A protein surface that mixes oily and charged side chains asks a binder to bury the first kind without leaving the second stranded, away from both water and a partner. That is the problem on this ADP-ribosylation factor from a flowering plant (Mesangiospermae), where a hydrophobic N-terminal helix lies near loops and another helix bearing acidic residues. Our binder is a helical miniprotein of 63 residues. All structures and outcomes here are computed, and none has been checked by experiment.

Target sequence: MGQAFRKLFDSVFGNAEMRVVMLGLDAAGKTTILYKLQIGEVLSTVPTIGFNMEKVQYKNVVFIVWDVGGQEKLRPLWRHYFNNTDGLIYVVDSLDRERIGKAKAEFQTIINDPFMLNSVILVFANKQDMKGAMTPREVCEGLGLLELKNRKWHIQGTCALKGDGLYEGLDWLASTLKETKNIGFSSFLNSF

Starting binder: MTKKELLFFAYLGYILFKRKGNEEAKETFRRKIKALKKVKSEEQIKKAEKYLEQLIIYYLDNQ

Backbone model:
């Protein structure tokens, strides 16, 4: 991505570094989202420590990405990476009705961790392009988002392979973290 | 870039200059958004990317 585009992005959203943890069950599409956001950027990775984790920097955002649900005994080690986290992106495979209960259990454990209580929550209901996918509303109900109190959250339908929904979600996340007004990209696209 | 990425950045230009009260820039980015919605081919996307980049440079440097 060219320097002019980055400067414009920073002018709208600010240039303060943000730490975002991107989590979800395996195969939810986290890797595809990560690479889609990094087109034209140098990818920085760090060695894993006790579990499969990637740390990637893109513009003013540091993404820390790992799979949940398969390494519960290593969960205490996650606390180190939850500290100073500004936002959570939780990625759900909308085709995976079988594991929505497991996705909920992991999600609820994460958002109730003491270090995550102040984190802004963005959910990507991914794979919306696939026939039979749960709607964003079904994913919302499946994760128990509607029962959350005093938490800032948003759910966004996405297709990571095409990039659909990703920037709408990022608009919400960045605006919410900077305490700025949402720029309304999703509504704008629908009105045009 | 993809067409959707170009639309996103054109919209950021529109929002920035709407916030700044620069009607000329705001309307220029609005017209670019409208034109981008009609773009179909990869050749058109590459041309549109170059023009959008030039617009961004111009208005960011002249504010």
């Amino acid at each position: 991505m060219g320097q002019a585009f980055r400067k414009l992005f920073d002018s709208v959203f600010g240039n303060a570094e943000m730490r975002v943890v991107m989590l979800g069950l395996d195969a939810a599409g986290k890797t595809t989202i990560l690479y889609k956001l990094q087109i034209g950027e140098v990818l920085s990775t760090v060695p894993t420590i006790g579990f499969n984790m990637e740390k990637v920097q893109y513009k003013n955002v540091v993404f820390i990405v790992w799979d949940v649900g398969g390494q519960e005994k290593l969960r205490p080690l996650w606390r180190h990476y939850f500290n100073n986290t500004d936002g959570l992106i939780y990625v759900v495979d909308s085709l995976d009705r079988e594991r929505i209960g497991k996705a909920k259990a992991e999600f609820q454990t994460i958002i109730n961790d003491p270090f995550m209580l102040n984190s802004v929550i963005l959910v990507f209901a991914n794979k919306q392009d696939m026939k039979g996918a749960m709607t964003p509303r079904e994913v919302c109900e499946g994760l128990g988002l509607l029962e959350l109190k005093n938490r800032k959250w948003h759910i966004q339908g996405t297709c990571a392979l095409k990039g659909d929904g990703l920037y709408e979600g990022l608009d919400w996340l960045a605006s919410t973290l900077k305490e700025t007004k949402n720029i309304g990209f999703s509504s704008f696209l629908n009105s045009f | 870039m993809t067409k959707k990425e170009l639309l996103f950045f054109a919209y950021l230009g529109y929002i920035l200059f709407k916030r700044k009260g620069n009607e000329e820039a705001k309307e220029t980015f609005r017209r670019k958004i409208k034109a981008l919605k009609k773009v179909k081919s990869e050749e058109q996307i590459k041309k549109a990317e170059k023009y959008l980049e030039q617009l961004i440079i111009y208005y960011l440097d002249n504010q």

Each trial applies a set of replacements to the running best, which is initially the starting binder.

Trial 1 is p.Glu5Arg + p.Phe8Gly + p.Glu49Asp + p.Leu60Tyr. In the binder's first helix, Glu5 hydrogen-bonds to target Tyr167, and Phe8 lies against target Phe9, Phe13, Tyr167 and Phe185. In the third, Glu49 touches target Phe5, and Leu60 touches target Lys7 and Leu8. Predicted affinity is far lower, and no reliable pose emerges. Glycine both removes a ring from an aromatic cluster and tends to loosen helices, making it a plausible suspect among the four.

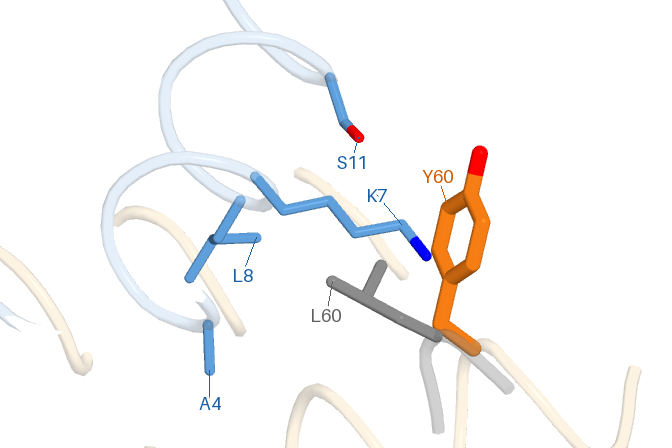
The p.Leu60Tyr variant laid onto the earlier pose near target Lys7 and Leu8, with the old side chain gray, the new one orange and target residues blue. In every panel, a dashed line is a polar contact in that particular model; the text counts only contacts that most of the models share.

Trial 2, p.Leu12Val + p.Leu16Ile + p.Arg19Glu, stays within the first helix. Leu12 nestles among target Leu8, Phe9, Val12 and Phe13, Leu16 meets target Leu8 and Ser11, and Arg19 hydrogen-bonds to the backbone of target Val12. The set is predicted to impair binding severely, leaving the placement uncertain. Valine and isoleucine branch close to the backbone and may fit a helix less well, while glutamate cannot donate arginine's hydrogen bond.

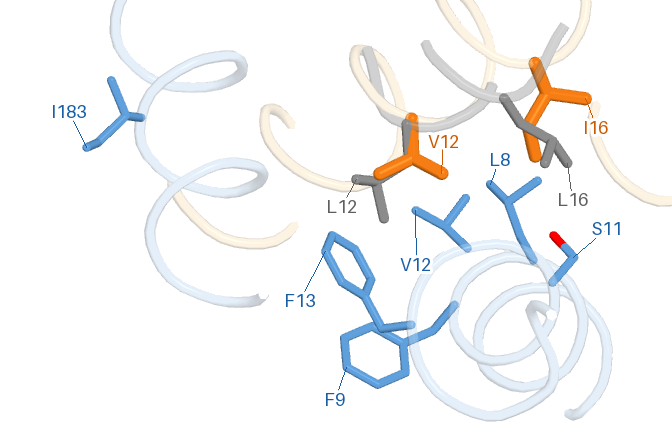
The p.Leu12Val and p.Leu16Ile replacements beside target Leu8, Phe9, Val12 and Phe13.

Trial 3 combines p.Phe8Thr + p.Ile56Val + p.Leu60Ile. Binder Phe8 sits in its aromatic cluster, while Ile56 covers target Ala4, Phe5 and Leu8, and Leu60 reaches target Lys7 and Leu8. The result is much lower predicted affinity, with no dependable model of the complex. Shrinking two side chains probably leaves hydrophobic surface unfilled.

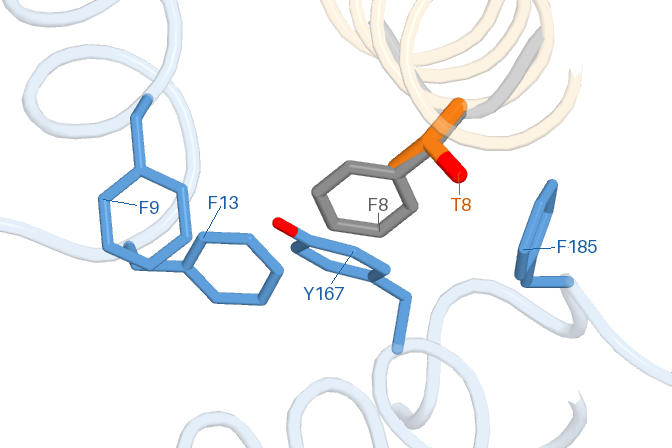
The p.Phe8Thr variant placed on the earlier pose, with target Phe9, Phe13, Tyr167 and Phe185.

Trial 4 brings p.Lys4Arg + p.Tyr11Arg + p.Ile15Ala to the first helix. Lys4 forms salt bridges with target Asp164 and Glu168. Tyr11 hydrogen-bonds to the backbone of target Ile183 and rests on the stretch from there to Phe188, and Ile15 also touches target Ile183. Predicted affinity is far higher, and this becomes the running best.

The binder shifts its pose. Arg4 now hydrogen-bonds to the backbone of target Tyr35 and touches target Gln38, while Arg11 and Ala15 both lie against target Tyr167. Binder Phe8 trades target Phe185 for Ile39, and binder Glu5 leaves target Tyr167. The small alanine may let the helix settle against the tyrosine, with the arginines suiting the polar rim, but the three effects cannot be separated.

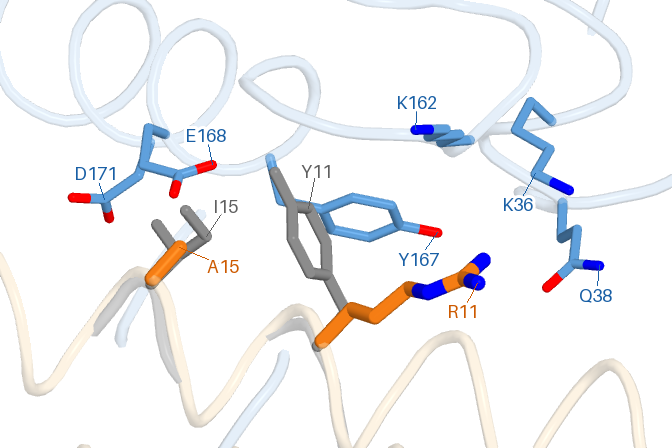
The p.Tyr11Arg and p.Ile15Ala replacements, with the old binder laid onto the new pose near target Tyr167, Glu168 and Asp171.

Trial 5 tries p.Arg11Glu + p.Ala15Arg + p.Glu53Ile + p.Leu60Pro. Arg11 and Ala15 contact target Tyr167, Glu53 touches target Met1 and Phe5, and Leu60 still meets target Lys7 and Leu8. Predicted affinity falls steeply, and the pose is unresolved. Possible causes include a new negative charge near the target's acidic residues, crowding at binder position 15, and a proline disrupting the third helix.

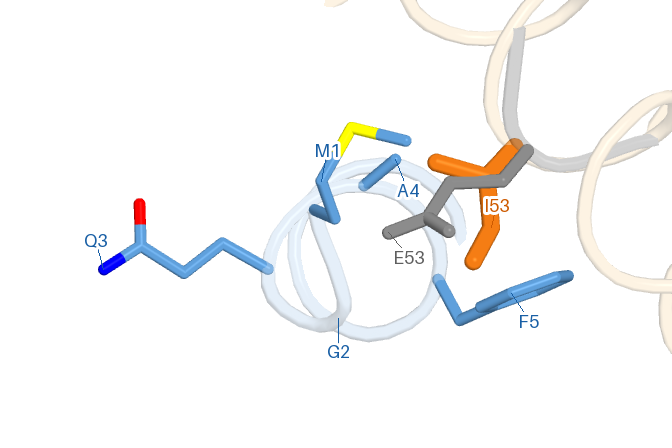
The p.Glu53Ile variant overlaid on the earlier pose, beside target Met1 through Phe5.

Trial 6, p.Leu7Ile + p.Phe8Leu + p.Phe9Leu, alters three neighbors. Leu7 has no lasting target contact, Phe8 touches target Phe9, Ile39 and Tyr167, and binder Phe9 touches target Phe5, Leu8 and Phe9. These replacements are predicted to impair binding greatly, and no trustworthy pose is found. Leucine stays oily but lacks a ring's broad face, so hydrophobicity alone may not be enough here.

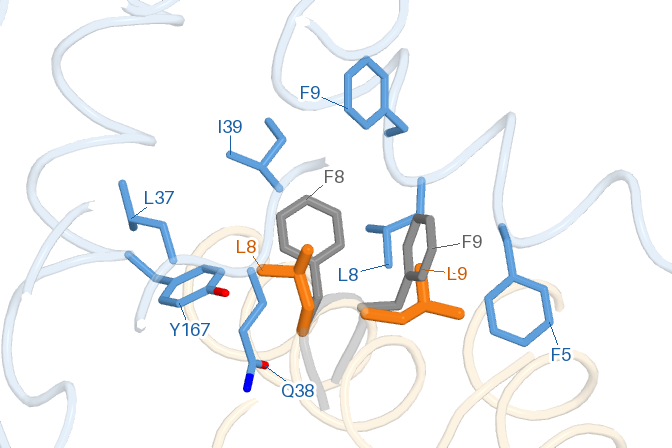
The p.Phe8Leu and p.Phe9Leu replacements set on the earlier pose, among target Phe5, Phe9, Ile39 and Tyr167.

Trial 7 pairs p.Tyr14Phe + p.Ala15Leu. Tyr14 only grazes target Glu168, while Ala15 sits against target Tyr167. Predicted affinity is much lower, with no convincing placement. Leucine may be too large for the space that alanine occupies, though the lost tyrosine hydroxyl could also matter.

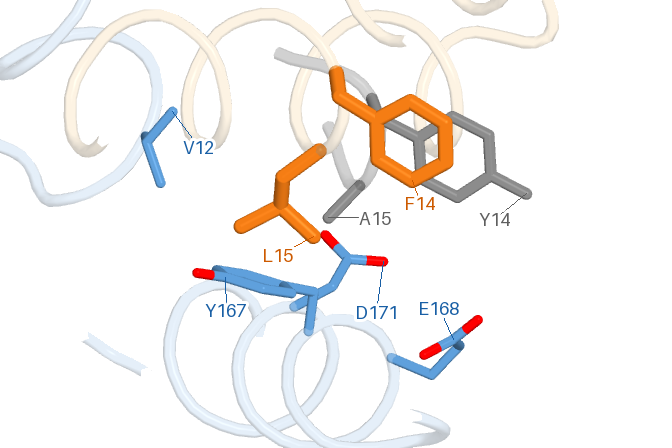
The p.Ala15Leu and p.Tyr14Phe replacements near target Tyr167, Glu168 and Asp171.

Trial 8 is p.Met1His + p.Phe9Val + p.Leu12Met. Binder Met1, just ahead of the first helix, touches target Phe5. Binder Phe9 covers target Phe5, Leu8 and Phe9, and Leu12 now meets target Leu8, Val12, Phe13 and Tyr167. A large drop in predicted affinity follows, without a reliable pose. Valine probably cannot span the surface that the ring covers, and flexible methionine may fill leucine's niche less snugly.

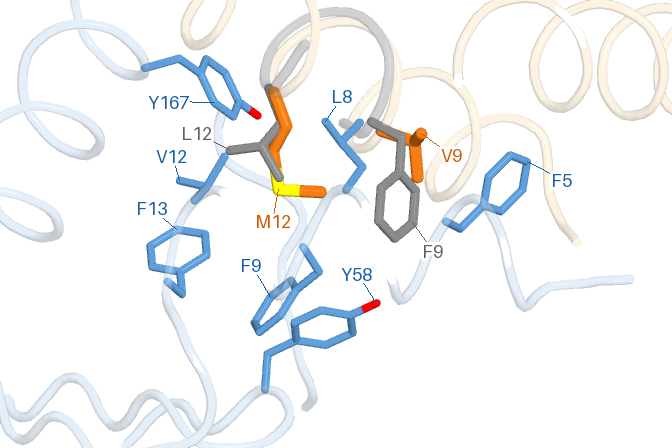
The p.Leu12Met and p.Phe9Val replacements with target Phe5, Leu8, Phe9, Val12 and Phe13.

Trial 9 introduces p.Leu6Tyr + p.Phe8Leu + p.Leu60Arg. Leu6 touches target Phe5, Phe8 lies among target Phe9, Ile39 and Tyr167, and Leu60 adjoins target Lys7 and Leu8. The combination is predicted to impair binding sharply, and the binder's position becomes uncertain. Besides the missing ring, an arginine next to the target's lysine could bring charge repulsion.

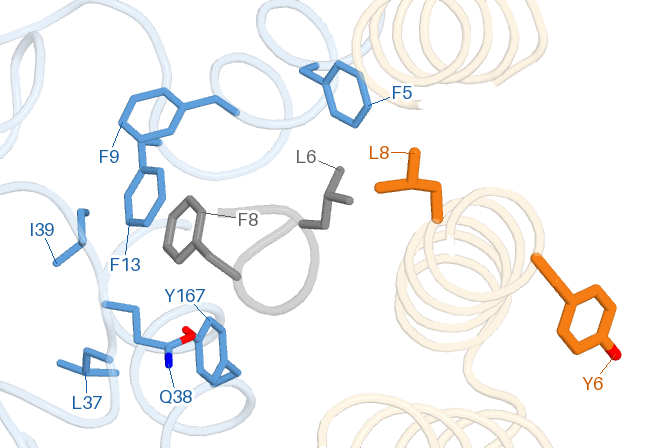
The p.Phe8Leu and p.Leu6Tyr replacements on the earlier pose, near target Phe5, Phe9, Ile39 and Tyr167.

Trial 10 makes p.Phe8Met + p.Glu53Ala. Phe8 has the same partners as before, and Glu53 leans on target Met1 and Phe5. Predicted affinity is far lower, again without a credible pose. Every set that removes binder Phe8 has fared badly so far, which suggests that the ring matters, although it has never been replaced alone.

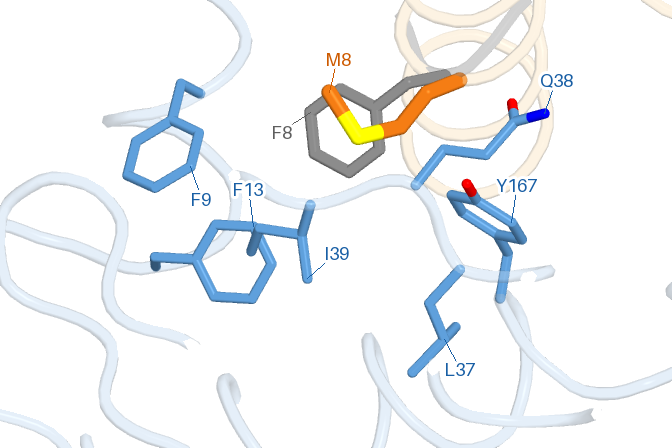
The p.Phe8Met variant superimposed on the earlier pose, with target Phe9, Ile39 and Tyr167.

Trial 11 is p.Leu16Tyr + p.Ile57Gln. In the current pose, Leu16 touches only target Val12, and Ile57, in the third helix, touches target Ala4. The pair is predicted to improve binding and joins the running best. Tyr16 spreads across target Leu8, Ser11 and Val12, while Gln57 keeps the contact with Ala4. The wider coverage, and a polar group at the edge, may outweigh the contacts lost between binder Leu6 and target Phe5 and between binder Phe9 and target Leu8.

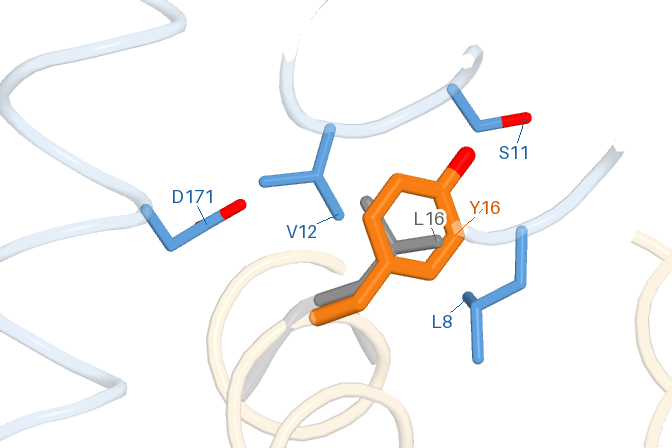
The p.Leu16Tyr replacement alongside target Leu8, Ser11 and Val12.

Trial 12 applies p.Met1Tyr + p.Leu12Trp + p.Glu49Leu + p.Gln57Ile. Binder Met1 and Glu49 touch target Phe5, Leu12 is enclosed by target Leu8, Val12, Phe13 and Tyr167, and Gln57 meets target Ala4. Predicted affinity is much lower, and no firm pose results. Earlier designs accommodate Ile57, so a likelier culprit is tryptophan overfilling the leucine's niche.

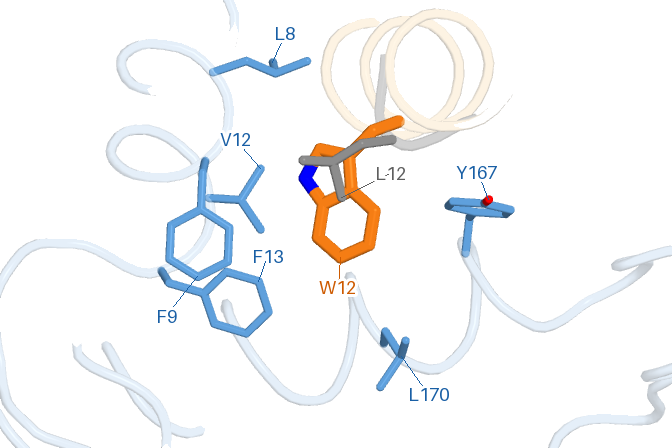
The p.Leu12Trp replacement among target Leu8, Val12, Phe13 and Tyr167.

Trial 13 is the single replacement p.Phe9Glu, at a ring that contacts target Met1, Phe5 and Phe9. On its own, it is predicted to impair binding heavily. Glu9 retains only target Phe5, and binder Arg4 loses its hydrogen bond to target Tyr35, though binder Phe8 picks up target Tyr58. A carboxylate is costly to strip of water, and this oily patch probably offers little in return.

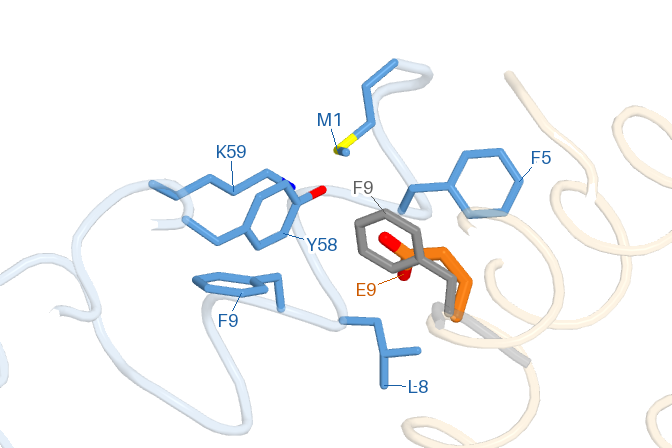
The p.Phe9Glu replacement with target Met1, Phe5, Leu8 and Phe9.

Trial 14 couples p.Phe9Ile + p.Leu52Met. Binder Phe9 has those same partners, and Leu52 rests on target Phe5 from the third helix. Predicted affinity is far lower. Both new side chains touch only target Phe5, and binder Leu12 loses target Leu8 and Tyr167. Binder Glu53 gains contacts along target Gly2 to Ala4, including a backbone hydrogen bond, but these apparently do not make up for the thinner hydrophobic packing.

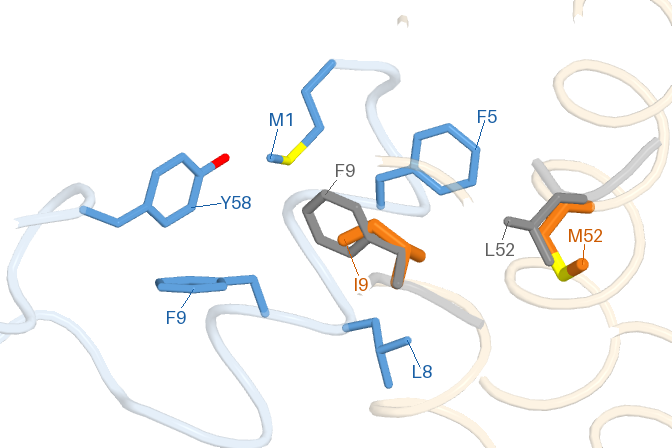
The p.Phe9Ile and p.Leu52Met replacements near target Met1, Phe5 and Phe9.

Trial 15, p.Tyr51Glu, changes a third-helix residue with no persistent target contact. Predicted affinity is higher, so the replacement is carried forward. Glu51 makes no persistent contact either, and the interface offers no explanation for the gain.

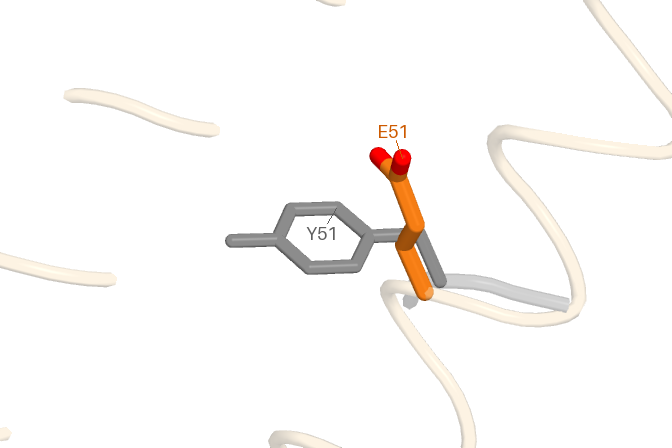
The p.Tyr51Glu replacement, with no target residue close enough to be drawn.

Trial 16 comprises p.Glu5Gln + p.Gly13Ala + p.Phe17Trp + p.Val39Ala. In the first helix, Glu5 lies against target Ile39, Gly13 brushes target Leu8, and Phe17 has no steady partner on the target. Neither does Val39, in a binder loop. The set is predicted to improve binding and becomes the running best.

Gln5 adds a hydrogen bond to the backbone of target Ile39, and Trp17 reaches target Leu8. Ala13 still only brushes that leucine, and Ala39 stays clear of the target. Binder Arg11 gains target Gly163 and a salt bridge to Asp164, while binder Leu60 loses target Leu8. Glutamine's ability to donate a hydrogen bond, tryptophan's reach and alanine's preference for helices could each contribute.

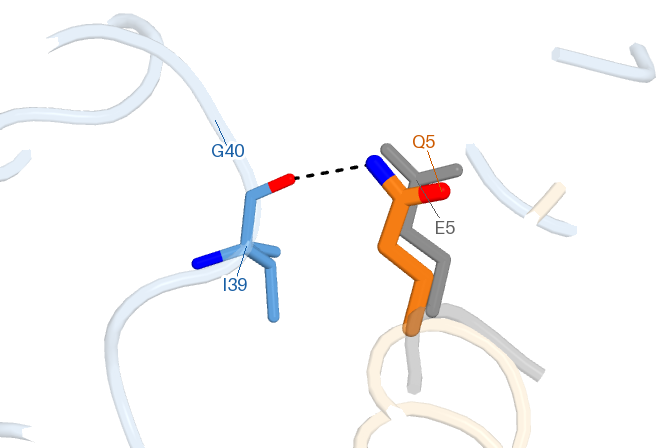
The p.Glu5Gln replacement next to target Ile39 and Gly40.

Trial 17 tests p.Arg4Leu + p.Ala15Trp + p.Tyr16Asp. Arg4 touches target Tyr35 and Gln38 and now hydrogen-bonds to the latter's backbone. Ala15 fits against target Tyr167 and Glu168, and Tyr16 covers target Leu8, Ser11 and Val12. Predicted affinity is far lower, with no reliable pose. Leucine cannot make that hydrogen bond, tryptophan probably crowds the helix contact, and aspartate puts a charge on largely oily surface.

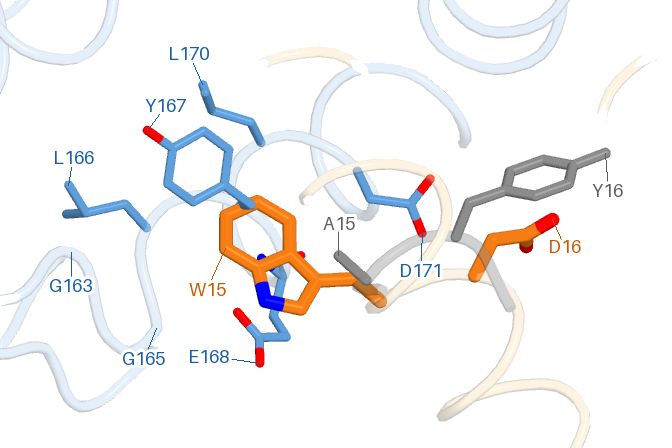
The p.Ala15Trp and p.Tyr16Asp replacements laid onto the earlier pose, near target Tyr167, Glu168 and Asp171.

Trial 18 is p.Leu36Val + p.Lys40Glu + p.Gln44Glu, in the binder's second helix, the following loop and the third helix. None of the old residues holds a steady target contact. Predicted affinity is essentially unchanged, and the running best stands. The new residues also stay off the target, which probably explains the indifference.

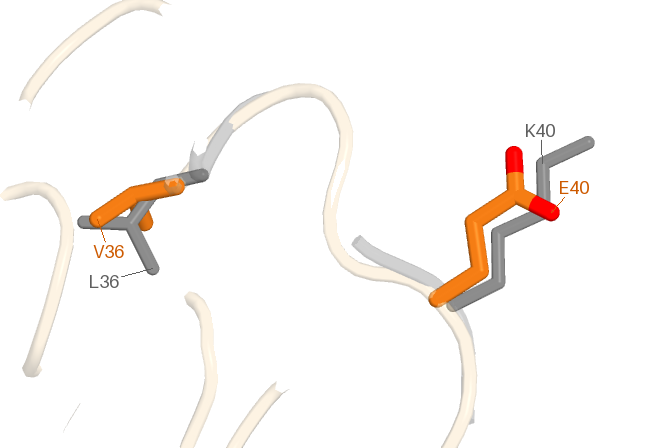
The p.Leu36Val and p.Lys40Glu replacements, with no target residue near enough to show.

The best design overall is the one from trial 16, which accumulates the replacements of trials 4, 11, 15 and 16. Its interface is modelled with confidence, and its predicted affinity is far higher than that of the starting binder.

Final binder: MTKRQLLFFARLAYAYWKRKGNEEAKETFRRKIKALKKAKSEEQIKKAEKELEQLIQYYLDNQ

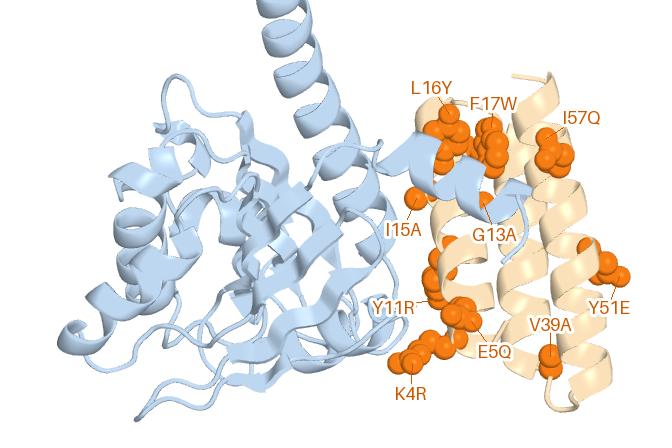
The whole final complex, with the target pale blue, the binder pale orange and the side chains that differ from the start as orange spheres.

For this target, the predictions favor a hydrophobic center on the binder's first helix. Phe8 meets target Phe9, Leu37, Ile39 and Tyr167, binder Phe9 covers target Met1, Phe5, Phe9 and Ile39, and Leu12 fits among target Leu8, Val12 and Phe13. The best designs keep rings at positions 8 and 9 and leucine at 12, with Tyr16 and Trp17 extending the cover over target Leu8. From the third helix, Leu52 and Ile56 add packing on target Phe5.

Around that center, the predictions favor hydrogen-bond donors and positive charge. Binder Arg4 and Gln5 bond to the backbone of target Gln38 and Ile39, while binder Arg11 and Arg19 pair with target Asp164 and Asp171. Position 15, facing target Tyr167, appears to need a small side chain in this pose. Glu51 is also favored, for reasons the contacts leave open.

The clearest thing to avoid is a negative charge at binder position 9, which impairs predicted binding by itself. Removing the ring at 8 or 9, reshaping Leu12, enlarging Ala15 and putting proline in the third helix also look unfavorable, though that evidence comes from replacements made in groups.